User: The target is a uridine kinase family protein from Streptomyces, and the binder is a 68-residue minibinder.
Target sequence: MLHLDDLACHRDLFGWTGRLRAQVLEPLGRGTDAHYAPYDWRTCRYGPPRPLPVAPVVLVEGVGAGRRAVRPSLACLLWTDLPAEESWARGRARDGAEQREFWDGWVAAERAHFAADPSRPHAHALVRQLAQGYEVLPGPSAPSATGPSSP
Starting binder sequence: MLEELDLRIKDSPNSESMRKFVEWIFENFFGDDSFEDSKGPKIIIIVSSSSSDFSRSFAKVLDEVLSQ

Folding the sequences together gives this model.
Amino acid sequence: MLHLDDLACHRDLFGWTGRLRAQVLEPLGRGTDAHYAPYDWRTCRYGPPRPLPVAPVVLVEGVGAGRRAVRPSLACLLWTDLPAEESWARGRARDGAEQREFWDGWVAAERAHFAADPSRPHAHALVRQLAQGYEVLPGPSAPSATGPSSP
Amino acid sequence: MLEELDLRIKDSPNSESMRKFVEWIFENFFGDDSFEDSKGPKIIIIVSSSSSDFSRSFAKVLDEVLSQ
């Protein structure tokens, strides 16, 4: 599994698409292991290369993973349907007051990203949190039983 | 005819409900040889509105099922 936080950086919070394509999607598409340098958000440095083994199915998790530039490479898009304000509150509480300026910048960047390039309308399924587990519902782009046939 | 997805999934990778969800994914997205230009691995994306522990926790459970 790949986490997009490992491809991002402080200088360009949503500028990881080039690294995703070159270091991950292209090697995997050739049937080879991918190698990427994970970003350490505490040290602001890239770590040593980490392998992502080729497999029949690969998960990619992260904010913006369903962006237009990435969607043609996806078999299935899942949206975790937590209200954004709640998700941001959890992140601020986890990281503490020292990260307040970072979170103010992140919230602004995330709002701008989804305003320009919304992912949720393209989700095939929605995932909601329950007290014990999850609820999965059809997404706005869920497949239909009466799908079109090719002429 | 597959009509609708509405599943309550336990937070265990060995749960029957999680396996039913994975079967739904495979039936709808992996069982057709005519996928556009995709010859490599099938990529499943999990997106959230923010960096939340929820999306990572769900992704971890799903990844464990897919690795079986």
């Amino acid at each position: 599994m790949l986490h997009l936080d490992d491809l991002a950086c402080h200088r360009d919070l949503f500028g990881w698409t080039g690294r995703l394509r070159a270091q991950v999607l292209e090697p995997l598409g050739r049937g080879t292991d991918a190698h990427y340098a994970p970003y350490d958000w505490r040290t602001c440095r890239y770590g040593p290369p980490r392998p992502l083994p080729v497999a029949p199915v690969v998960l990619v998790e992260g904010v913006g993973a369903g962006r237009r530039a990435v969607r043609p490479s996806l078999a299935c898009l899942l949206w975790t349907d937590l209200p954004a304000e709640e998700s941001w509150a959890r992140g601020r509480a986890r990281d503490g007051a020292e990260q307040r300026e970072f979170w103010d910048g992140w919230v602004a960047a995330e709002r701008a990203h989804f305003a320009a390039d919304p992912s949720r309308p393209h989700a095939h399924a929605l995932v909601r949190q329950l007290a014990q587990g999850y609820e999965v519902l059809p997404g706005p782009s869920a497949p239909s039983a009466t799908g079109p046939s090719s002429p | 005819m597959l009509e609708e997805l509405d599943l309550r999934i336990k937070d265990s990778p060995n749960s029957e409900s999680m396996r039913k969800f994975v079967e739904w994914i495979f039936e709808n997205f992996f069982g057709d040889d005519s996928f556009e230009d995709s010859k490599g691995p099938k990529i499943i994306i999990i997106v959230s509105s923010s960096s939340s522990d929820f999306s990572r926790s769900f992704a971890k459970v799903l990844d464990e099922v897919l690795s079986q």
Structures and outcomes here are all computed: each effect on binding is judged from how a structure prediction model rates the modelled interface, not from a measurement. In the first trial, Trp24Phe and Asn28Ile fall on the binder's first helix, Val47Trp on its second strand and Ser57Ile on its second helix. Do they reduce binding to the target?

Advisor: Yes, they are predicted to reduce it, by a large margin, so the starting design stays the current lead. There, Trp24 packs on the target's His124, Ala125 and Pro143, Asn28 also meets Pro143, and Val47 pairs with the backbone of Leu78 and Thr80. Ser57 has little contact. The model can't place the new side chains confidently, so the contacts don't explain the drop.

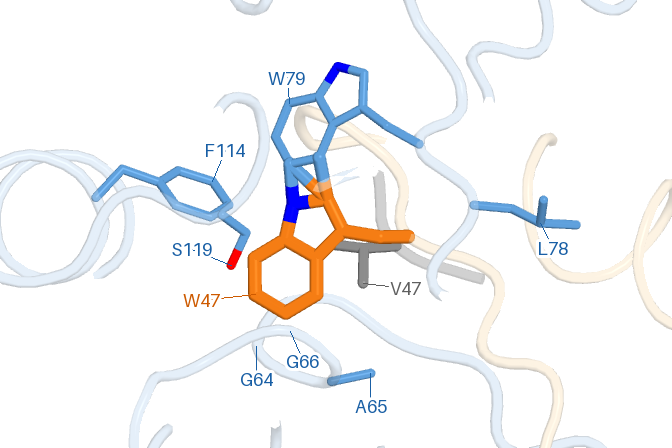
Val47Trp near target residues Leu78 and Trp79, with the old side chain gray, the new one orange and the target blue. The close-ups each come from a single predicted structure, whose polar contacts are dashed; some don't hold up in repeat predictions, and the text doesn't count them.

User: Next come Asn28Tyr on the first helix, Pro41Val in the loop before the second strand, and Val47Tyr on that strand. Should this variant be considered a downgrade from the current lead?

Advisor: Yes, a predicted downgrade, and none of it is kept. Tyr28 still packs on the target's Pro143, while Val41 keeps Leu28 but loses Val58. Tyr47 holds its backbone bonds to Leu78 and Thr80, yet its side chain gives up Ala65, Leu77 and Trp79. Perhaps the bulkier tyrosine fits poorly there, though three mutations changed together.

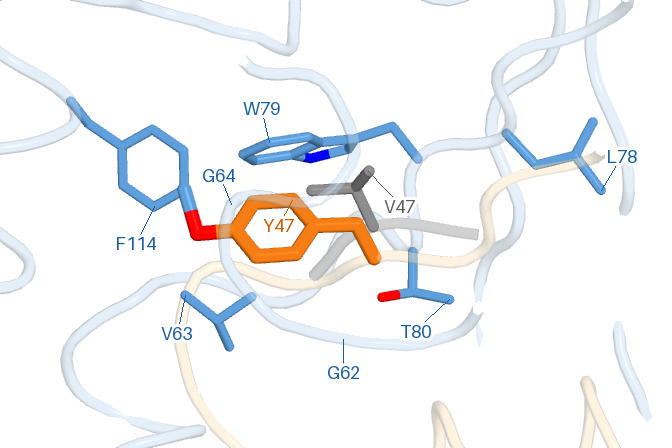
Val47Tyr beside target residues Leu78, Trp79 and Thr80.

User: Would Leu5Val and Ser51His, both in loops, with Asp53Glu and Leu66Phe on the second helix, hurt how this binder sticks to the target?

Advisor: Yes, the set is predicted to hurt, and the lead is unchanged. Val5 keeps the target's Pro138 but loses Val136 and Leu137, as might be expected of a shorter side chain. His51 now packs on His3. Glu53 loses the salt bridge that Asp53 made with Arg94, and Phe66 trades Leu59 for Pro56. Which change costs most can't be separated.

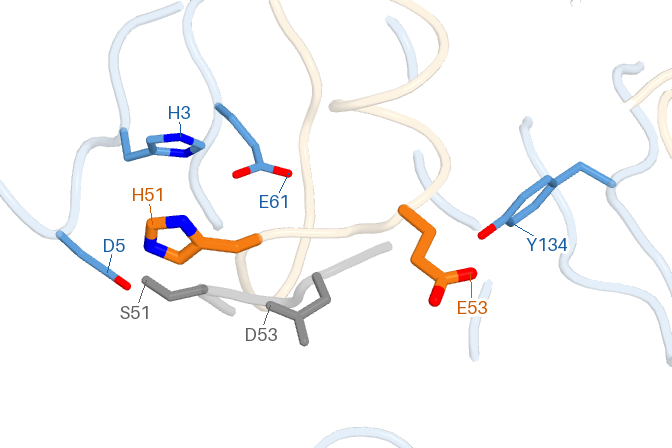
Ser51His and Asp53Glu, with target residues His3, Asp5, Glu61 and Tyr134.

User: Do Ile25His and Phe29Met, on the first helix, and Ile43Gln, at the start of the second strand, make the binder stick better?

Advisor: No, they are predicted to make binding much worse, and they are dropped. His25 keeps the target's Cys76 and adds His124. Met29 keeps His124 and Pro143 but loses Ala75 and Cys76. Gln43 loses its packing on Val60 and pairs instead with the backbone of Pro56 and Val58. A likely factor is polar groups replacing greasy ones at 25 and 43.

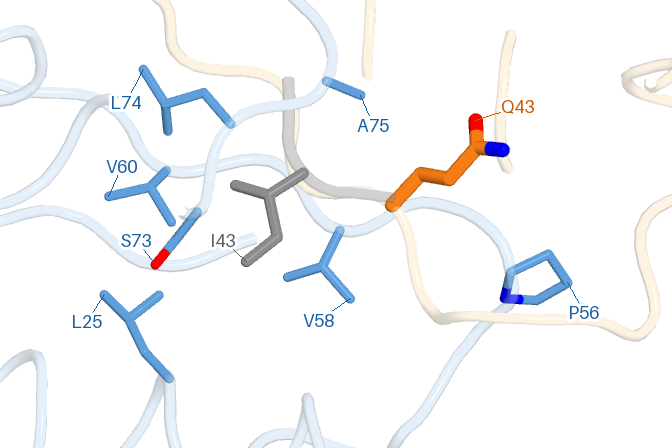
Ile43Gln near target residues Pro56, Val58, Val60 and Ala75.

User: What is the effect of Ile45Leu and Ile46Leu, mid-strand, plus Asp63Val and Leu66Tyr, late in the second helix, on how well the binder recognises the target?

Advisor: Recognition is predicted to suffer, so the lead stands. Ile45 had paired with the backbone of the target's Cys76 and Leu78, and Ile46 with that of Val60 and Gly62; both leucines lose those bonds. Val63 still packs on Met1 and Leu59, but Tyr66 loses Leu59. The lost strand pairing probably matters, whichever mutation causes it.

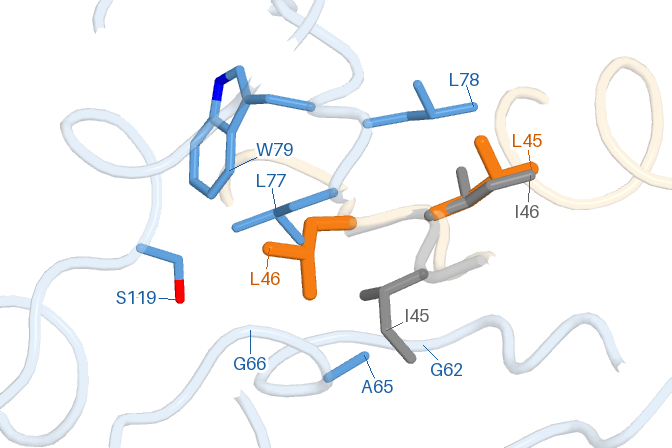
Ile45Leu and Ile46Leu near target residues Gly62, Ala65, Leu77 and Leu78.

User: What do Lys42Pro, Ile43Lys, Ser49Gly and Ser50His, at the two ends of the second strand, do to affinity for the target?

Advisor: They are predicted to raise it, and all four carry forward into a new lead. Pro42 packs on the target's Leu28 and Ala55, while Lys43 takes over the backbone pairing with Pro56 and Val58 that Lys42 had made. Gly49 gives up contacts with Trp79, Ala84 and Leu82. His50 trades Ser87 for packing on Trp79, Ala84 and Phe114 and a hydrogen bond to Glu110. Histidine's larger, polar ring may suit that mixed pocket, but the gain belongs to the set.

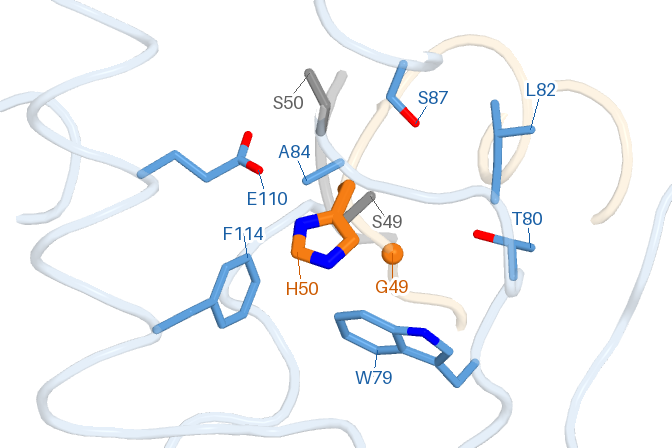
Ser49Gly and Ser50His among target residues Trp79, Ala84, Glu110 and Phe114.

User: Does combining Ile9Lys on the first strand, Val47Leu on the second and Phe54Met on the second helix reduce binding?

Advisor: Yes, it is predicted to reduce it, and the lead is unchanged. Ile9 had packed on the target's Tyr134 and Val136 and paired with the Tyr134 backbone; Lys9 makes no steady contact. Leu47 keeps its backbone pairing with Val60 and Gly62. Met54 loses Leu82 and Tyr134. A charged lysine is probably a poor stand-in for greasy isoleucine.

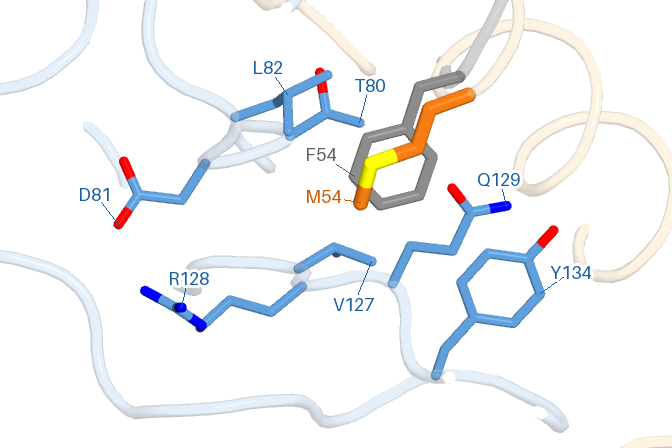
Phe54Met near target residues Thr80, Leu82, Arg128 and Tyr134.

User: Now Arg8Val on the first strand, Ile46Ala on the second, and Ser51Leu in the loop after it. Is this a downgrade from the current lead?

Advisor: No, a predicted upgrade, and all three are kept. Val8 still packs on the target's Leu130. Ala46 loses Val60 and Leu77 but keeps Ala65, Leu74 and the backbone pairing with Cys76 and Leu78. Leu51 gains packing on Val63, Trp103 and Trp106, where Ser51 had touched little. Greasy leucine plausibly suits those tryptophans, though the trial doesn't isolate it.

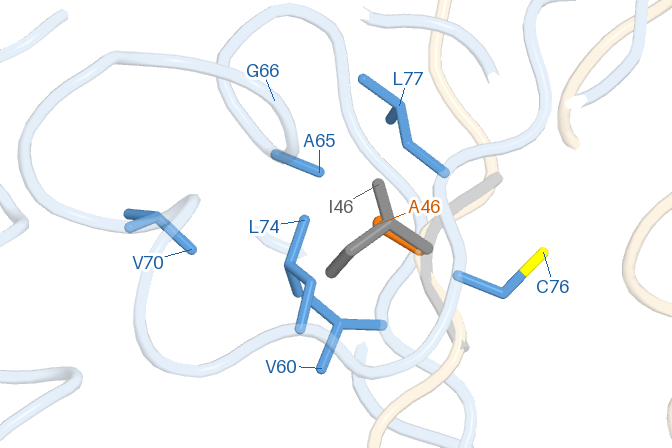
Ile46Ala near target residues Val60, Ala65, Leu74 and Leu77.

User: Would Leu7Asn on the first strand, Lys10Phe in the loop after it, and Ser55Trp and Val61Met on the second helix hurt the binder's hold?

Advisor: Yes, they are predicted to hurt, so none is adopted. Asn7 keeps its pairing with the target's Val136 and adds a side-chain bond to that backbone. Phe10 stays marginal, and Met61 gains Tyr134. Trp55 packs on Glu61, Gly62 and Thr80 but loses the hydrogen bond Ser55 made to Glu61. With so much kept or gained, the contacts don't clearly explain the result.

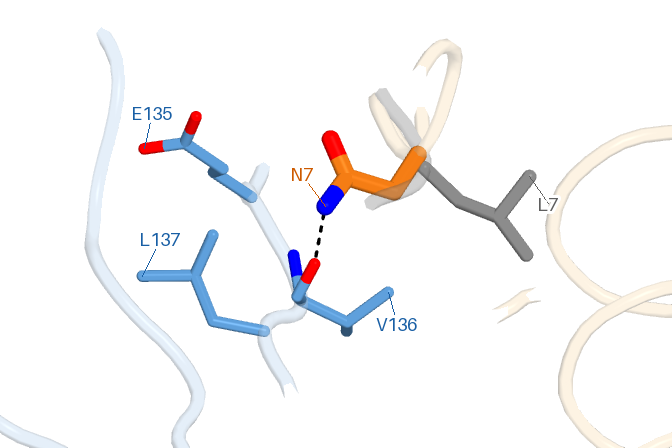
Leu7Asn beside target residues Glu135, Val136 and Leu137.

User: Do Glu4Asn near the start, Ile25Leu and Phe29Ala on the first helix, and Phe35Asp in the loop beyond it make the binder stick better?

Advisor: No, binding is predicted to become much worse, and the lead stays. Ala29 keeps the target's Cys76 but loses His124 and Pro143. Leu25 loses Leu78, Asp35 loses Val57, and position 4 had little contact to lose. Trp24 and Asn28 also lose contacts nearby. Removing the bulk of two aromatic rings is a likely contributor.

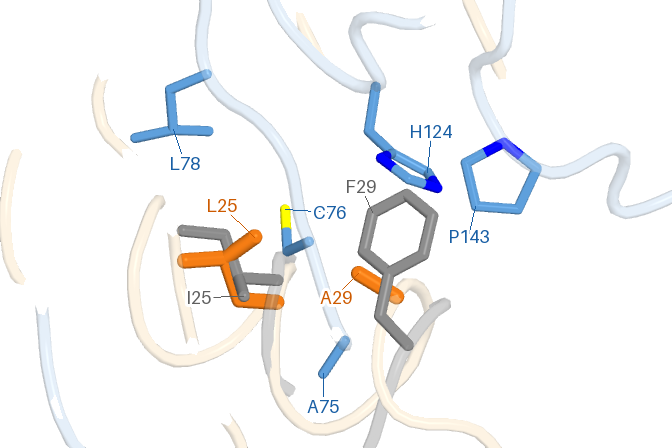
Ile25Leu and Phe29Ala near target residues Cys76, Leu78, His124 and Pro143.

User: What is the effect of Ile45Trp and Ser48Tyr on the second strand, with Arg56Glu on the second helix, on recognition?

Advisor: Recognition is predicted to suffer, and the lead is unchanged. Trp45 keeps its backbone pairing but loses packing on the target's Leu78. Tyr48 spreads over several residues, including Trp79 and Ser119, yet gives up bonds to the backbone of Gly62 and Val63. Arg56 had bridged Asp5 and Glu61; Glu56 can't, and its like charge probably counts against it.

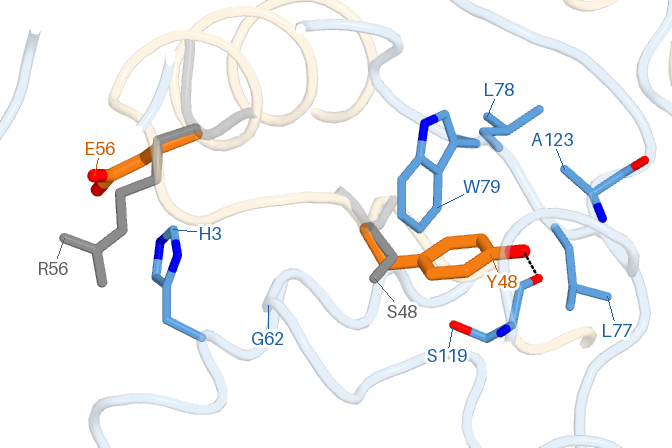
Ser48Tyr and Arg56Glu, with target residues His3, Gly62, Trp79 and Ser119.

User: What do Glu36Ala, in the loop after the first helix, and Asp53Tyr and Phe58Met, on the second helix, do to affinity?

Advisor: They are predicted to reduce it, so they are left out. Position 36 has no steady contact either way, and Met58 still packs on the target's Val127 and Tyr134. Tyr53 stays against Arg94 and gains a hydrogen bond to Asp95, but the salt bridge from Asp53 to Arg94 is gone. Losing that charge pair may be part of the cost.

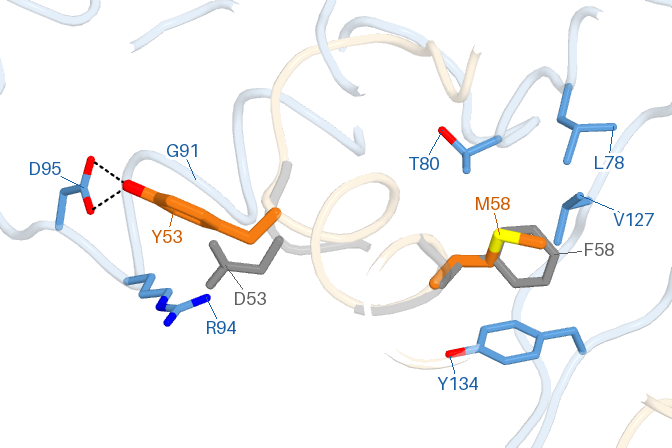
Asp53Tyr and Phe58Met near target residues Arg94, Asp95, Val127 and Tyr134.

User: Does combining Pro42Tyr and Val47Leu, on the second strand's side of the binder, with Leu51Tyr in the following loop reduce binding?

Advisor: No, binding is predicted to hold about level; the current lead is retained without these mutations. Tyr42 swaps the target's Ala55 for Gly29 and a bond to the Leu25 backbone. Leu47 gains packing on Glu61, Leu78 and Thr80. Tyr51 keeps Val63 and both tryptophans and adds a hydrogen bond to Arg94. Losses elsewhere, including Ser48's bond to the Gly62 backbone, may offset these gains.

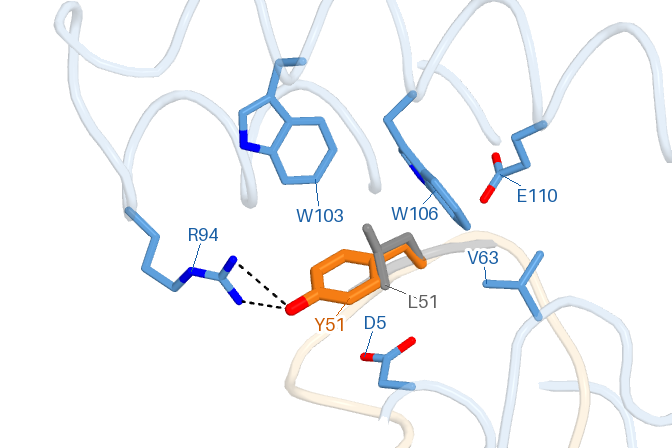
Leu51Tyr near target residues Val63, Arg94, Trp103 and Trp106.

User: Is the variant with Trp24Gln on the first helix, Gly49Val in the loop after the second strand, and Asp53Glu on the second helix a downgrade?

Advisor: Yes, a large predicted downgrade, and the lead stays. Trp24 had packed on the target's Ala125 and Pro143; Gln24 makes no steady contact, and neighbouring Asn28 loses Pro143 too. Val49 gains Val63, while Glu53 keeps the salt bridge with Arg94 but not the packing. Glutamine has no broad aromatic face to replace tryptophan's, a plausible part of the loss.

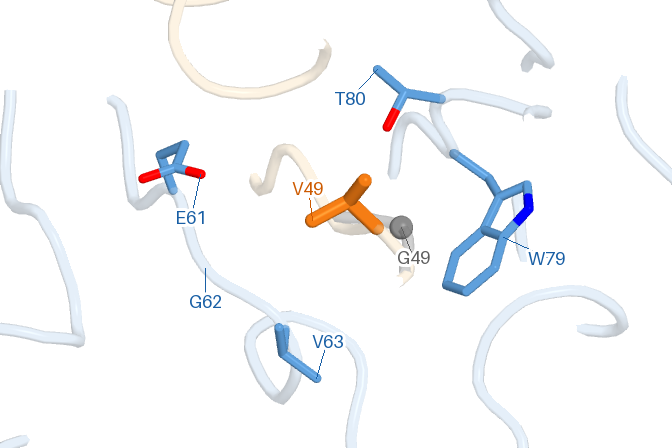
Gly49Val near target residues Gly62, Val63 and Trp79.

User: Would Ile45Val on the second strand, with Phe54Glu and Ser55Asp at the start of the second helix, hurt how the binder sticks?

Advisor: No, they are predicted to help, and all three join the lead. Val45 loses the target's Val57 but keeps Leu59, Cys76, Leu78 and its backbone pairing. Glu54 gives up much of Phe54's packing, including Thr80 and Val127, and gains a salt bridge with Arg90. Asp55 bonds to Gln129 instead of Glu61. The opposite charges at Glu54 and Arg90 probably contribute.

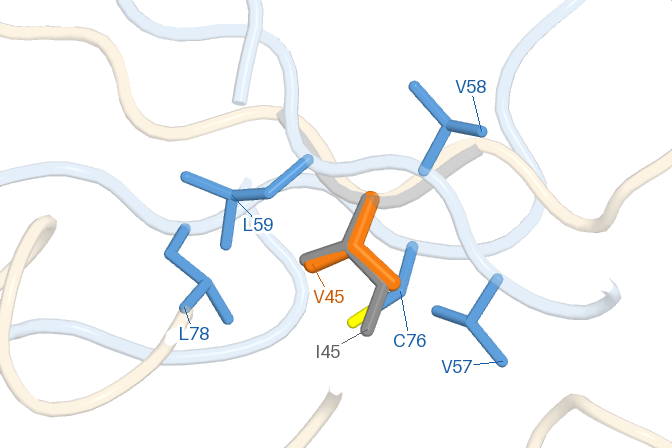
Ile45Val near target residues Val57, Leu59, Cys76 and Leu78.

User: Do Phe30Ile, just after the first helix, Leu51Ile in the later loop, and Asp55Gln on the second helix make the binder stick better?

Advisor: No, they are predicted to make binding worse, and they are not kept. Ile30 keeps the target's Val57 but loses Ala75, as a smaller side chain might. Ile51 loses Glu61, Gly62 and Thr80 while packing on Trp103 and Trp106. Gln55 swaps its bond to Gln129 for one to Glu61. No single change can be blamed.

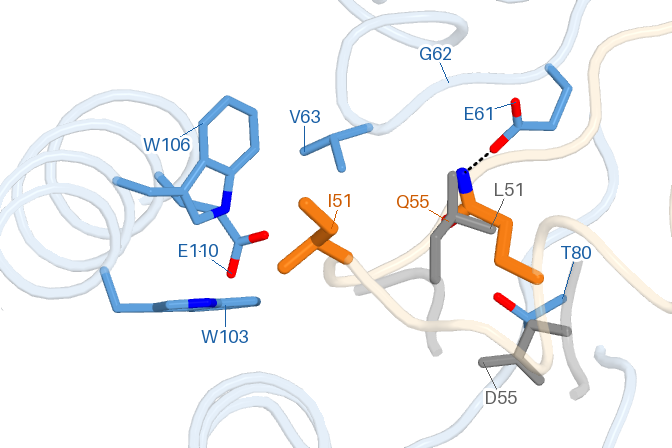
Leu51Ile and Asp55Gln near target residues Glu61, Val63, Thr80 and Trp103.

User: Which design finishes best, and what does this target want from a binder?

Advisor: The best is the lead set by Ile45Val, Phe54Glu and Ser55Asp, which also carries Arg8Val, Lys42Pro, Ile43Lys, Ile46Ala, Ser49Gly, Ser50His and Ser51Leu. It is predicted to bind far better than the starting design.
Final binder sequence: MLEELDLVIKDSPNSESMRKFVEWIFENFFGDDSFEDSKGPPKIVAVSGHLSDEDRSFAKVLDEVLSQ

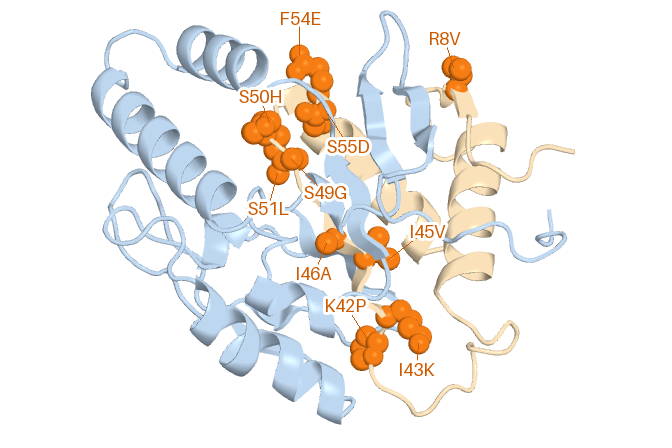
The whole final complex, target pale blue and binder pale orange, with side chains that differ from the start shown as orange spheres.

User: What general lessons follow?

Advisor: The predictions favor a greasy, aromatic first helix: Phe21, Trp24 and Phe29 cover the target's Cys76, Leu78, Ala125 and Pro143. Every trial that changes 24 or 29 falls far behind, though always with other mutations present.

They also favor a second strand that pairs with the target's backbone on both sides, around Val58 to Gly62 and Cys76 to Thr80. Compact side chains suit its middle: valine at 45 and alanine at 46 sit in improved sets, while leucine at either, or tryptophan at 45, appears only in weaker ones. At 47, valine remains the safe choice; tryptophan and tyrosine come with losses, and leucine with one loss and one tie.

Beyond the strand, His50 suits the pocket around Trp79, Phe114 and Glu110, and a greasy Leu51 is favored, with tyrosine about level in its one combined trial. On the second helix, charge should match: Asp53 faces Arg94, Glu54 faces Arg90, and Arg56 faces Asp5 and Glu61. Glutamate at 53 does poorly in both its trials, even when the salt bridge survives, so charge alone isn't enough there.

What to avoid is lysine at 9, reversed charge at 56, and polar or shrunken replacements in the first helix's greasy face. Since mutations were always tested in groups, these are leanings to test singly, not settled rules.